User: The target is the bacterial hydroxyphenylacetyl-CoA thioesterase PaaI: MRSIVDVSPVPRGACLGAASAKEQQTPDTSDRLDVTVNCRFVNLVSQEGDFVDDRLAERVAAAMWAEDAASVGLGMRIVDVGAGRATVEMTIRDDMVNGHGMAHGGFVFALADSAFSFACNSGNVTTVAQACDIVFVAPAQRGDVLVAEAVGRASYGRNGIYDVTVRCGDQLIAEFRGRSRQIGGTIVEEHA
The starting minibinder, 63 residues long, is: MPRLMTVPAKDADELLELLREKDPDATAEFDPEENALYVNYQGHTYIFYKNKYADGYLGALVD

Structure prediction before any mutation:
Amino acid sequence: MRSIVDVSPVPRGACLGAASAKEQQTPDTSDRLDVTVNCRFVNLVSQEGDFVDDRLAERVAAAMWAEDAASVGLGMRIVDVGAGRATVEMTIRDDMVNGHGMAHGGFVFALADSAFSFACNSGNVTTVAQACDIVFVAPAQRGDVLVAEAVGRASYGRNGIYDVTVRCGDQLIAEFRGRSRQIGGTIVEEHA
Amino acid sequence: MPRLMTVPAKDADELLELLREKDPDATAEFDPEENALYVNYQGHTYIFYKNKYADGYLGALVD
Repeated sequence: MRSIVDVSPVPRGACLGAASAKEQQTPDTSDRLDVTVNCRFVNLVSQEGDFVDDRLAERVAAAMWAEDAASVGLGMRIVDVGAGRATVEMTIRDDMVNGHGMAHGGFVFALADSAFSFACNSGNVTTVAQACDIVFVAPAQRGDVLVAEAVGRASYGRNGIYDVTVRCGDQLIAEFRGRSRQIGGTIVEEHA
Repeated sequence: MPRLMTVPAKDADELLELLREKDPDATAEFDPEENALYVNYQGHTYIFYKNKYADGYLGALVD
């Protein structure tokens, strides 16, 4: 007897990369390349911001990801990064649910924490979490594709405050706030 | 043009093989100082890092 209930919801389009004509190419191996490439980069025009800061954030994220057993082990995928921001997704696997088929909150927390980590390190100053809190707004269920969006809210001295939303499609799953502290050192080598 | 790429390759040979399905002229050169691959793909330069714990590369656009 085979289960047809594996007709899981189609992951939100964000998981497959942008469907815009120029950014996505094919559904084969090249599509896996395109799906893993975030073609929806937000051009942040800050007071001093430009594409250079986002390029640095992307290099930092790639280098961090290379060393990240936890995020990769939980099946997380970086969707987008930029200066002070990061978007990470994770599918709720069968081994992440309780007896009611709902994700244990610890996995939702881990996803938000990883997005927070990529966001707060995006400026290439080694940064650690000092305090985090989360509010679980709605349950996540087996097969849900959760998207965590981290964004910086405040920077004061070595400290930062970041908000992370975790969504499944339009459904808000959790709100997370992280407080970061820069501890010095860099993740990648920069040019002068 | 994609700024980040994740490629589910187990090593550099497979990475280049997968990239060449779209760009047969793609090339890769290992940089021991960065412990990363510089890749020319579709007219752009990427730096690719291999995850140490699982198959997969994450590439970032550098030009």
Where does it sit?

Expert: Along the target's helical stretch from R55 to V72. Binder Y49 and L58 cover target A62 and its neighbours, binder N51, K52 and Y53 follow target W65 to A69, and binder R3 pairs with target E58. All structures and outcomes here are computed, with nothing measured.

User: What do L18V, K22R and N51Q do in the first round?

Expert: Predicted binding is reduced, so the start remains the running best. Binder L18 and K22, in the first helix, have no stable target contact, while loop residue N51 hydrogen-bonds to the backbone of target W65 and touches V72. Glutamine's extra carbon might misplace that amide, but the variant has no reliable placement to inspect.

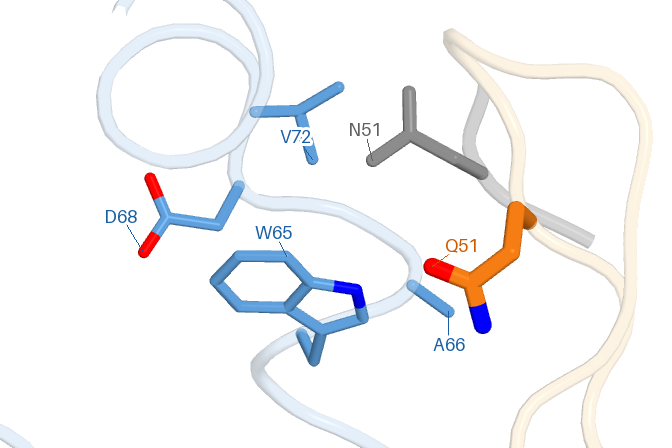
N51Q near target W65 and V72, with the old side chain gray, the new one orange and target residues blue. Each close-up shows one of several predicted models, with close polar atoms joined by dashes; only those that persist from model to model count as bonds in the text.

User: And M1P, L18V and Y53M?

Expert: This scores below the start and is dropped. Of these binder positions, only Y53 steadily touches the target, lying against its E67, D68 and A69. Methionine may replace the flat ring poorly, though the new pose is too uncertain to tell.

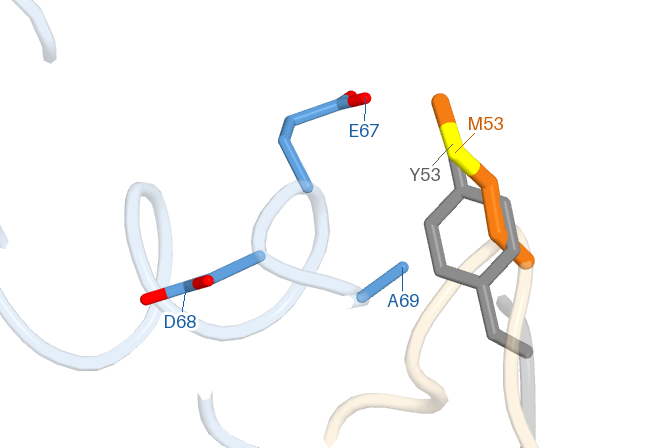
Y53M beside target E67, D68 and A69.

User: What about K22R, L58M and V62L?

Expert: Predicted affinity rises, and all three carry forward. On the binder's fifth strand, M58 retains target A62 and W65 and also reaches I78, plausibly through its longer, flexible chain. Binder R22 makes no lasting contact, and position 62 loses its backbone hydrogen bond to target R55. As the binder shifts, its I47 meets target R59, so methionine cannot take sole credit.

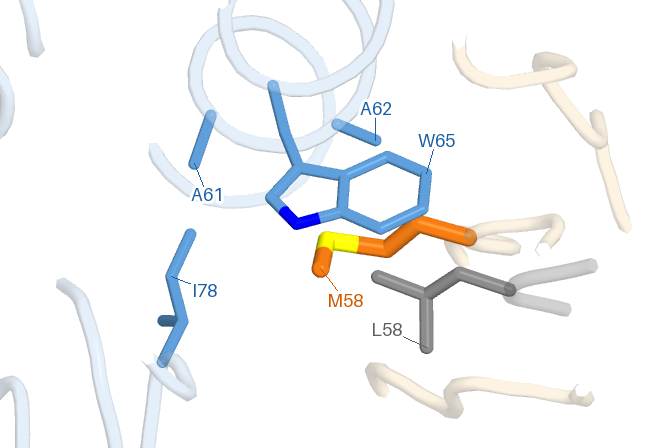
L58M among target A62, W65 and I78.

User: How do M1P, T6E and E34N fare?

Expert: Computed binding goes up, giving a new running best. Two previously idle binder positions engage: P1 rests on target V45, and first-strand E6 lies against target W65 and forms a salt bridge with R77. Binder E34N gives up bonds to target R59 and H191 but removes a negative charge near E189. Better charge matching may contribute, although the pose also moves.

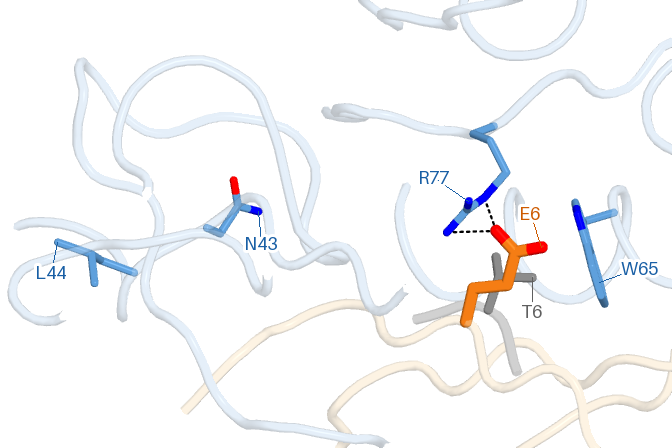
T6E with target W65 and R77.

User: What happens with E14D and L18M?

Expert: Predicted binding is improved, and both join the running best. Neither helix position holds a target contact before or after, so direct contacts don't explain it. Elsewhere, binder L61 and L62 gain backbone hydrogen bonds to target R55, possibly an indirect effect.

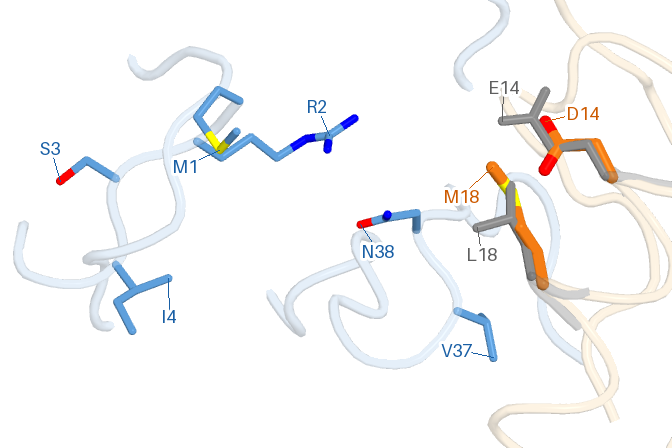
L18M and E14D with target M1 to I4, V37 and N38.

User: And R22E, Y53N and L62V?

Expert: Predicted affinity falls sharply, so they are discarded. In the running best, binder R22 hydrogen-bonds to target T36; glutamate does not. Binder N53 keeps target A69 but loses E67 and D68, and binder V62 loses the backbone bond to target R55. The pose shifts, perhaps because several anchors weaken together.

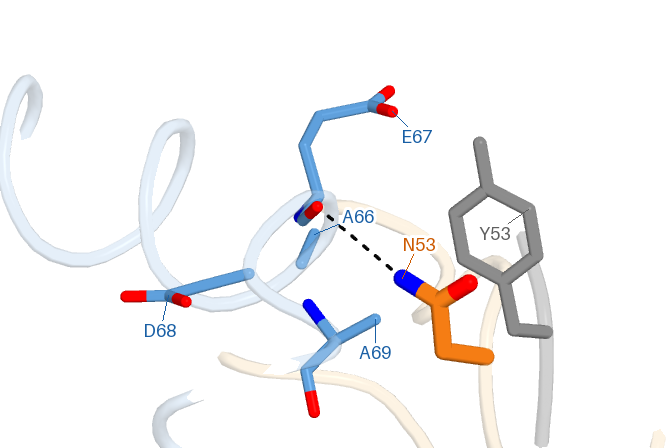
Y53N near target E67, D68 and A69, with the old binder overlaid on the new pose.

User: What comes of R3K, E6Y and I47T?

Expert: The set is predicted to be very harmful. In the running best, binder R3 and E6 pair backbone to backbone with target N43 and R40. Binder R3 also forms salt bridges with target D50 and E58, and binder E6 with target R40 and R77. K3 and Y6 lose all those bonds, while binder T47, on the fourth strand, only grazes target R59. Tyrosine lacks the charge, and lysine may bridge two acids less readily than arginine.

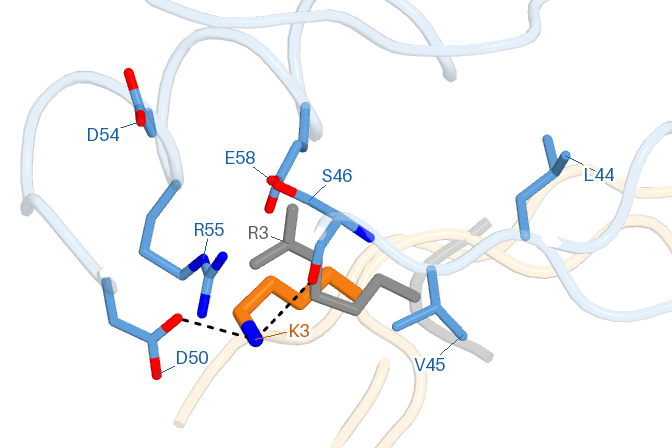
R3K among target D50, R55 and E58.

User: How about L4Y, P8E and M58H?

Expert: That round scores far below the running best. Binder position 4 leaves target V42, N43 and E58 for V7, P9 and D80; binder E8 loses proline's contact with target N38; and binder H58 trades target A62 and W65 for I78. The relocation suggests these more polar replacements fit the original site poorly.

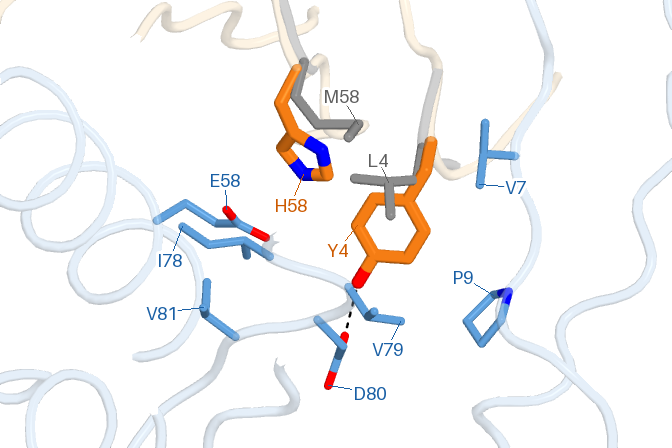
L4Y and M58H with target V7, P9, I78 and D80, the old binder overlaid on the new pose.

User: What do P2F, R3Q and Y53L give?

Expert: Computed binding goes down steeply. Binder F2 still touches target F41, but neutral Q3 loses both salt bridges and the backbone pairing with target N43. Binder L53 reaches only target A69. Both the lost charge and the lost ring could matter.

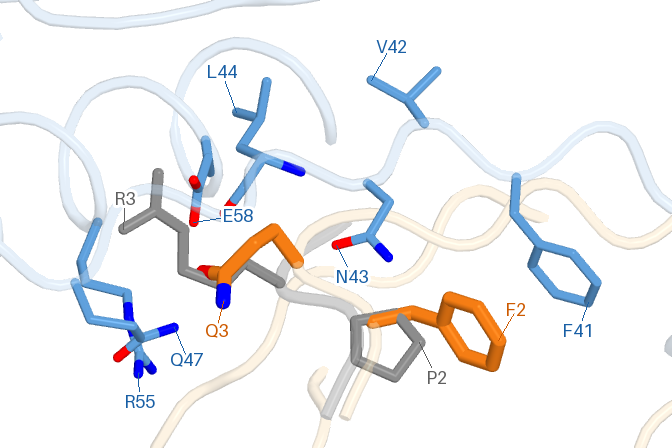
R3Q and P2F beside target F41, N43, L44 and E58.

User: And L19A with Y41M?

Expert: Predicted binding is greatly reduced. Binder L19, in the helix, and Y41, on the third strand, have no regular target partner; afterwards A19 brushes target I4 and M41 rests on it. The binder moves, and its E6 loses target W65. The original residues may support the binder's own fold.

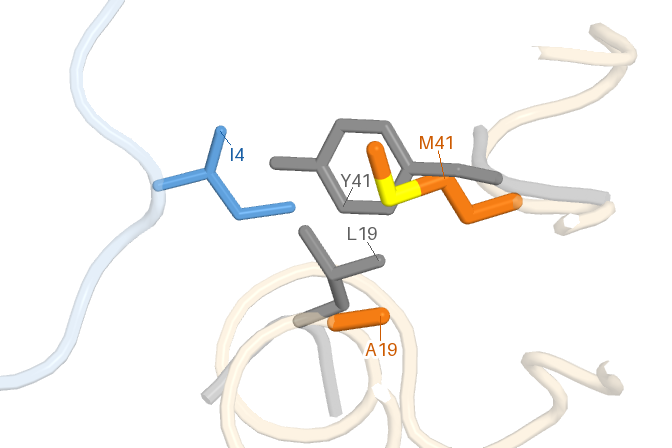
L19A and Y41M near target I4, with the old binder overlaid on the new pose.

User: What about M18V, R22K and N51F?

Expert: Predicted affinity falls a long way. Binder F51 touches target W65 and A66, but its ring cannot supply asparagine's hydrogen bond. Binder K22 loses target T36, and binder V18 merely skims target V37. The salt bridge from binder K52 to target E67 also goes, suggesting the loop is unseated.

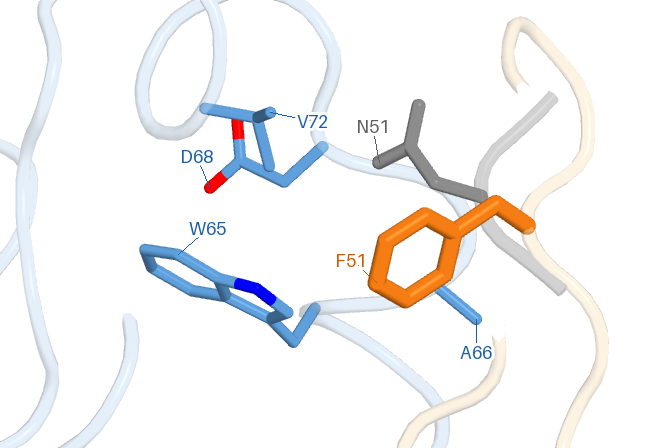
N51F beside target W65, A66 and V72.

User: How do R3H and E6W do?

Expert: Together they are predicted to be strongly harmful. Binder H3 and W6 still touch target E58 and W65 respectively, but their salt bridges vanish, and the first strand now pairs with target V5 and V7. The charged side chains probably help align that strand.

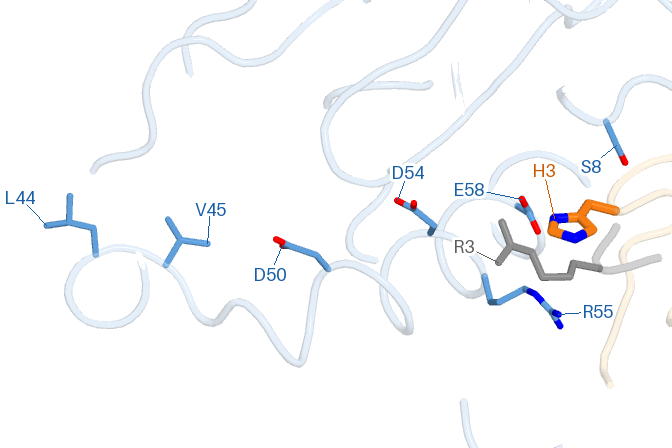
R3H with target S8, D50 and E58.

User: And Y41N, Y49V and L62F?

Expert: The variant scores far below the running best and cannot be placed with confidence. Binder Y49, on the fourth strand, normally covers target A62, A63 and A66, and valine is probably too short for those small alanines. Disturbing binder Y41, or L62 beside target R55 and R59, could also contribute.

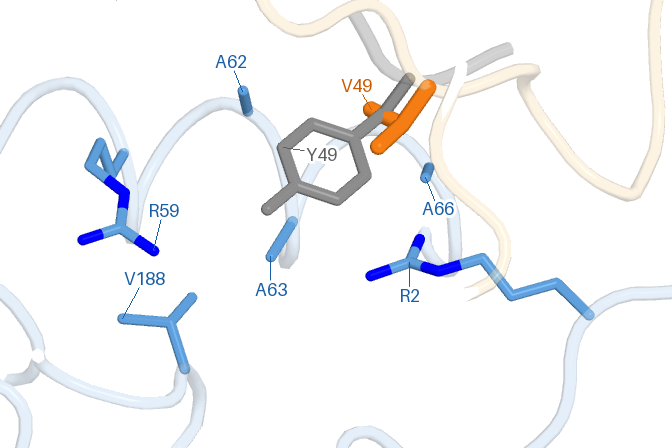
Y49V facing target A62, A63 and A66.

User: What does M18V with R22E do?

Expert: Computed binding goes down. Binder V18 scarcely reaches target N38, and binder E22 loses the hydrogen bond to target T36. That bond is a plausible cause, but the two changes aren't separated.

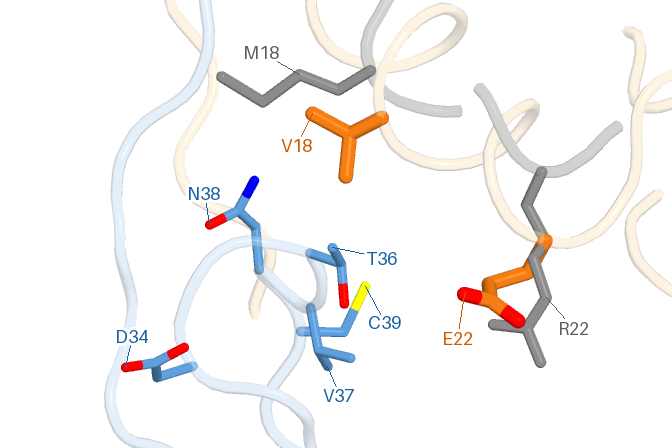
R22E and M18V near target T36 and N38.

User: What about I47Y, Y53Q and L62Y?

Expert: Predicted binding is heavily reduced. In a shifted pose, binder Y47 gains target R59, but binder Y62 loses that contact and the backbone bond to target R55. Binder Q53 retains only target A69, as asparagine and leucine do, suggesting that tyrosine's broad ring is what spans this patch.

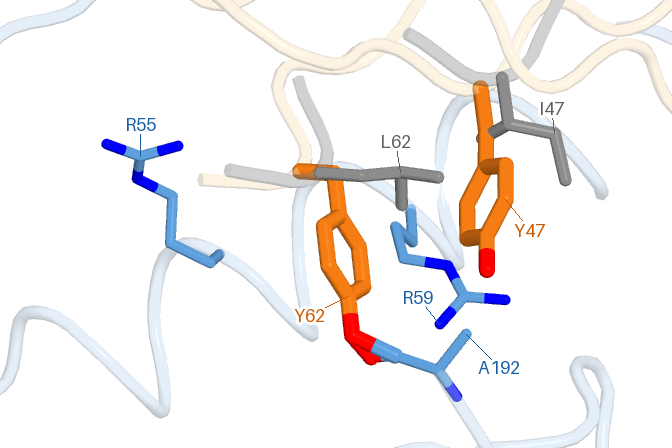
L62Y and I47Y with target R55 and R59.

User: Which design is best overall?

Expert: The one carrying M1P, T6E, E14D, L18M, K22R, E34N, L58M and V62L. It scores far above the start, with a confidently predicted interface.
Its sequence is: PPRLMEVPAKDADDLLEMLRERDPDATAEFDPENNALYVNYQGHTYIFYKNKYADGYMGALLD

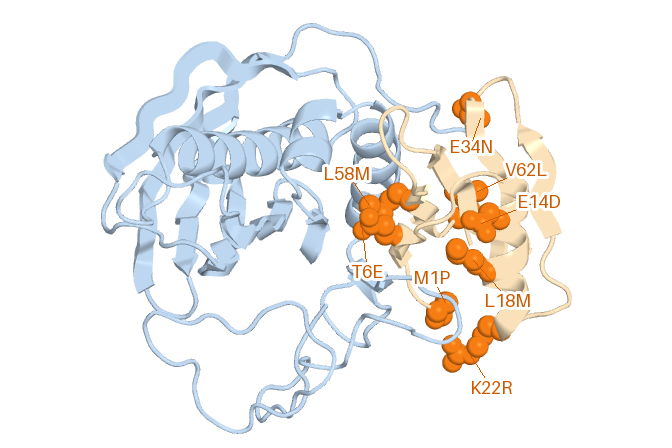
The final complex, with the target pale blue, the binder pale orange and side chains that differ from the start as orange spheres.

User: What does this target want from a binder?

Expert: The predictions favor a binder strand paired along target R40 to V45, with matching charges: binder R3 for target D50 and E58, and binder E6 for target R40 and R77. Between them, nonpolar binder L4 fits against target V42.

Along the target's helical stretch, they favor broad rings at binder Y49 and Y53, a short hydrogen-bonding amide at N51, a flexible hydrophobic chain at M58, and a positive K52 facing target E67. The backbones of binder L61 and L62 hold target R55.

They disfavor designs that replace the charged anchors, remove those rings, enlarge binder N51 or L62, or shrink possible fold supports such as binder L19 and Y41. Because every round combines changes, each preference remains an inference.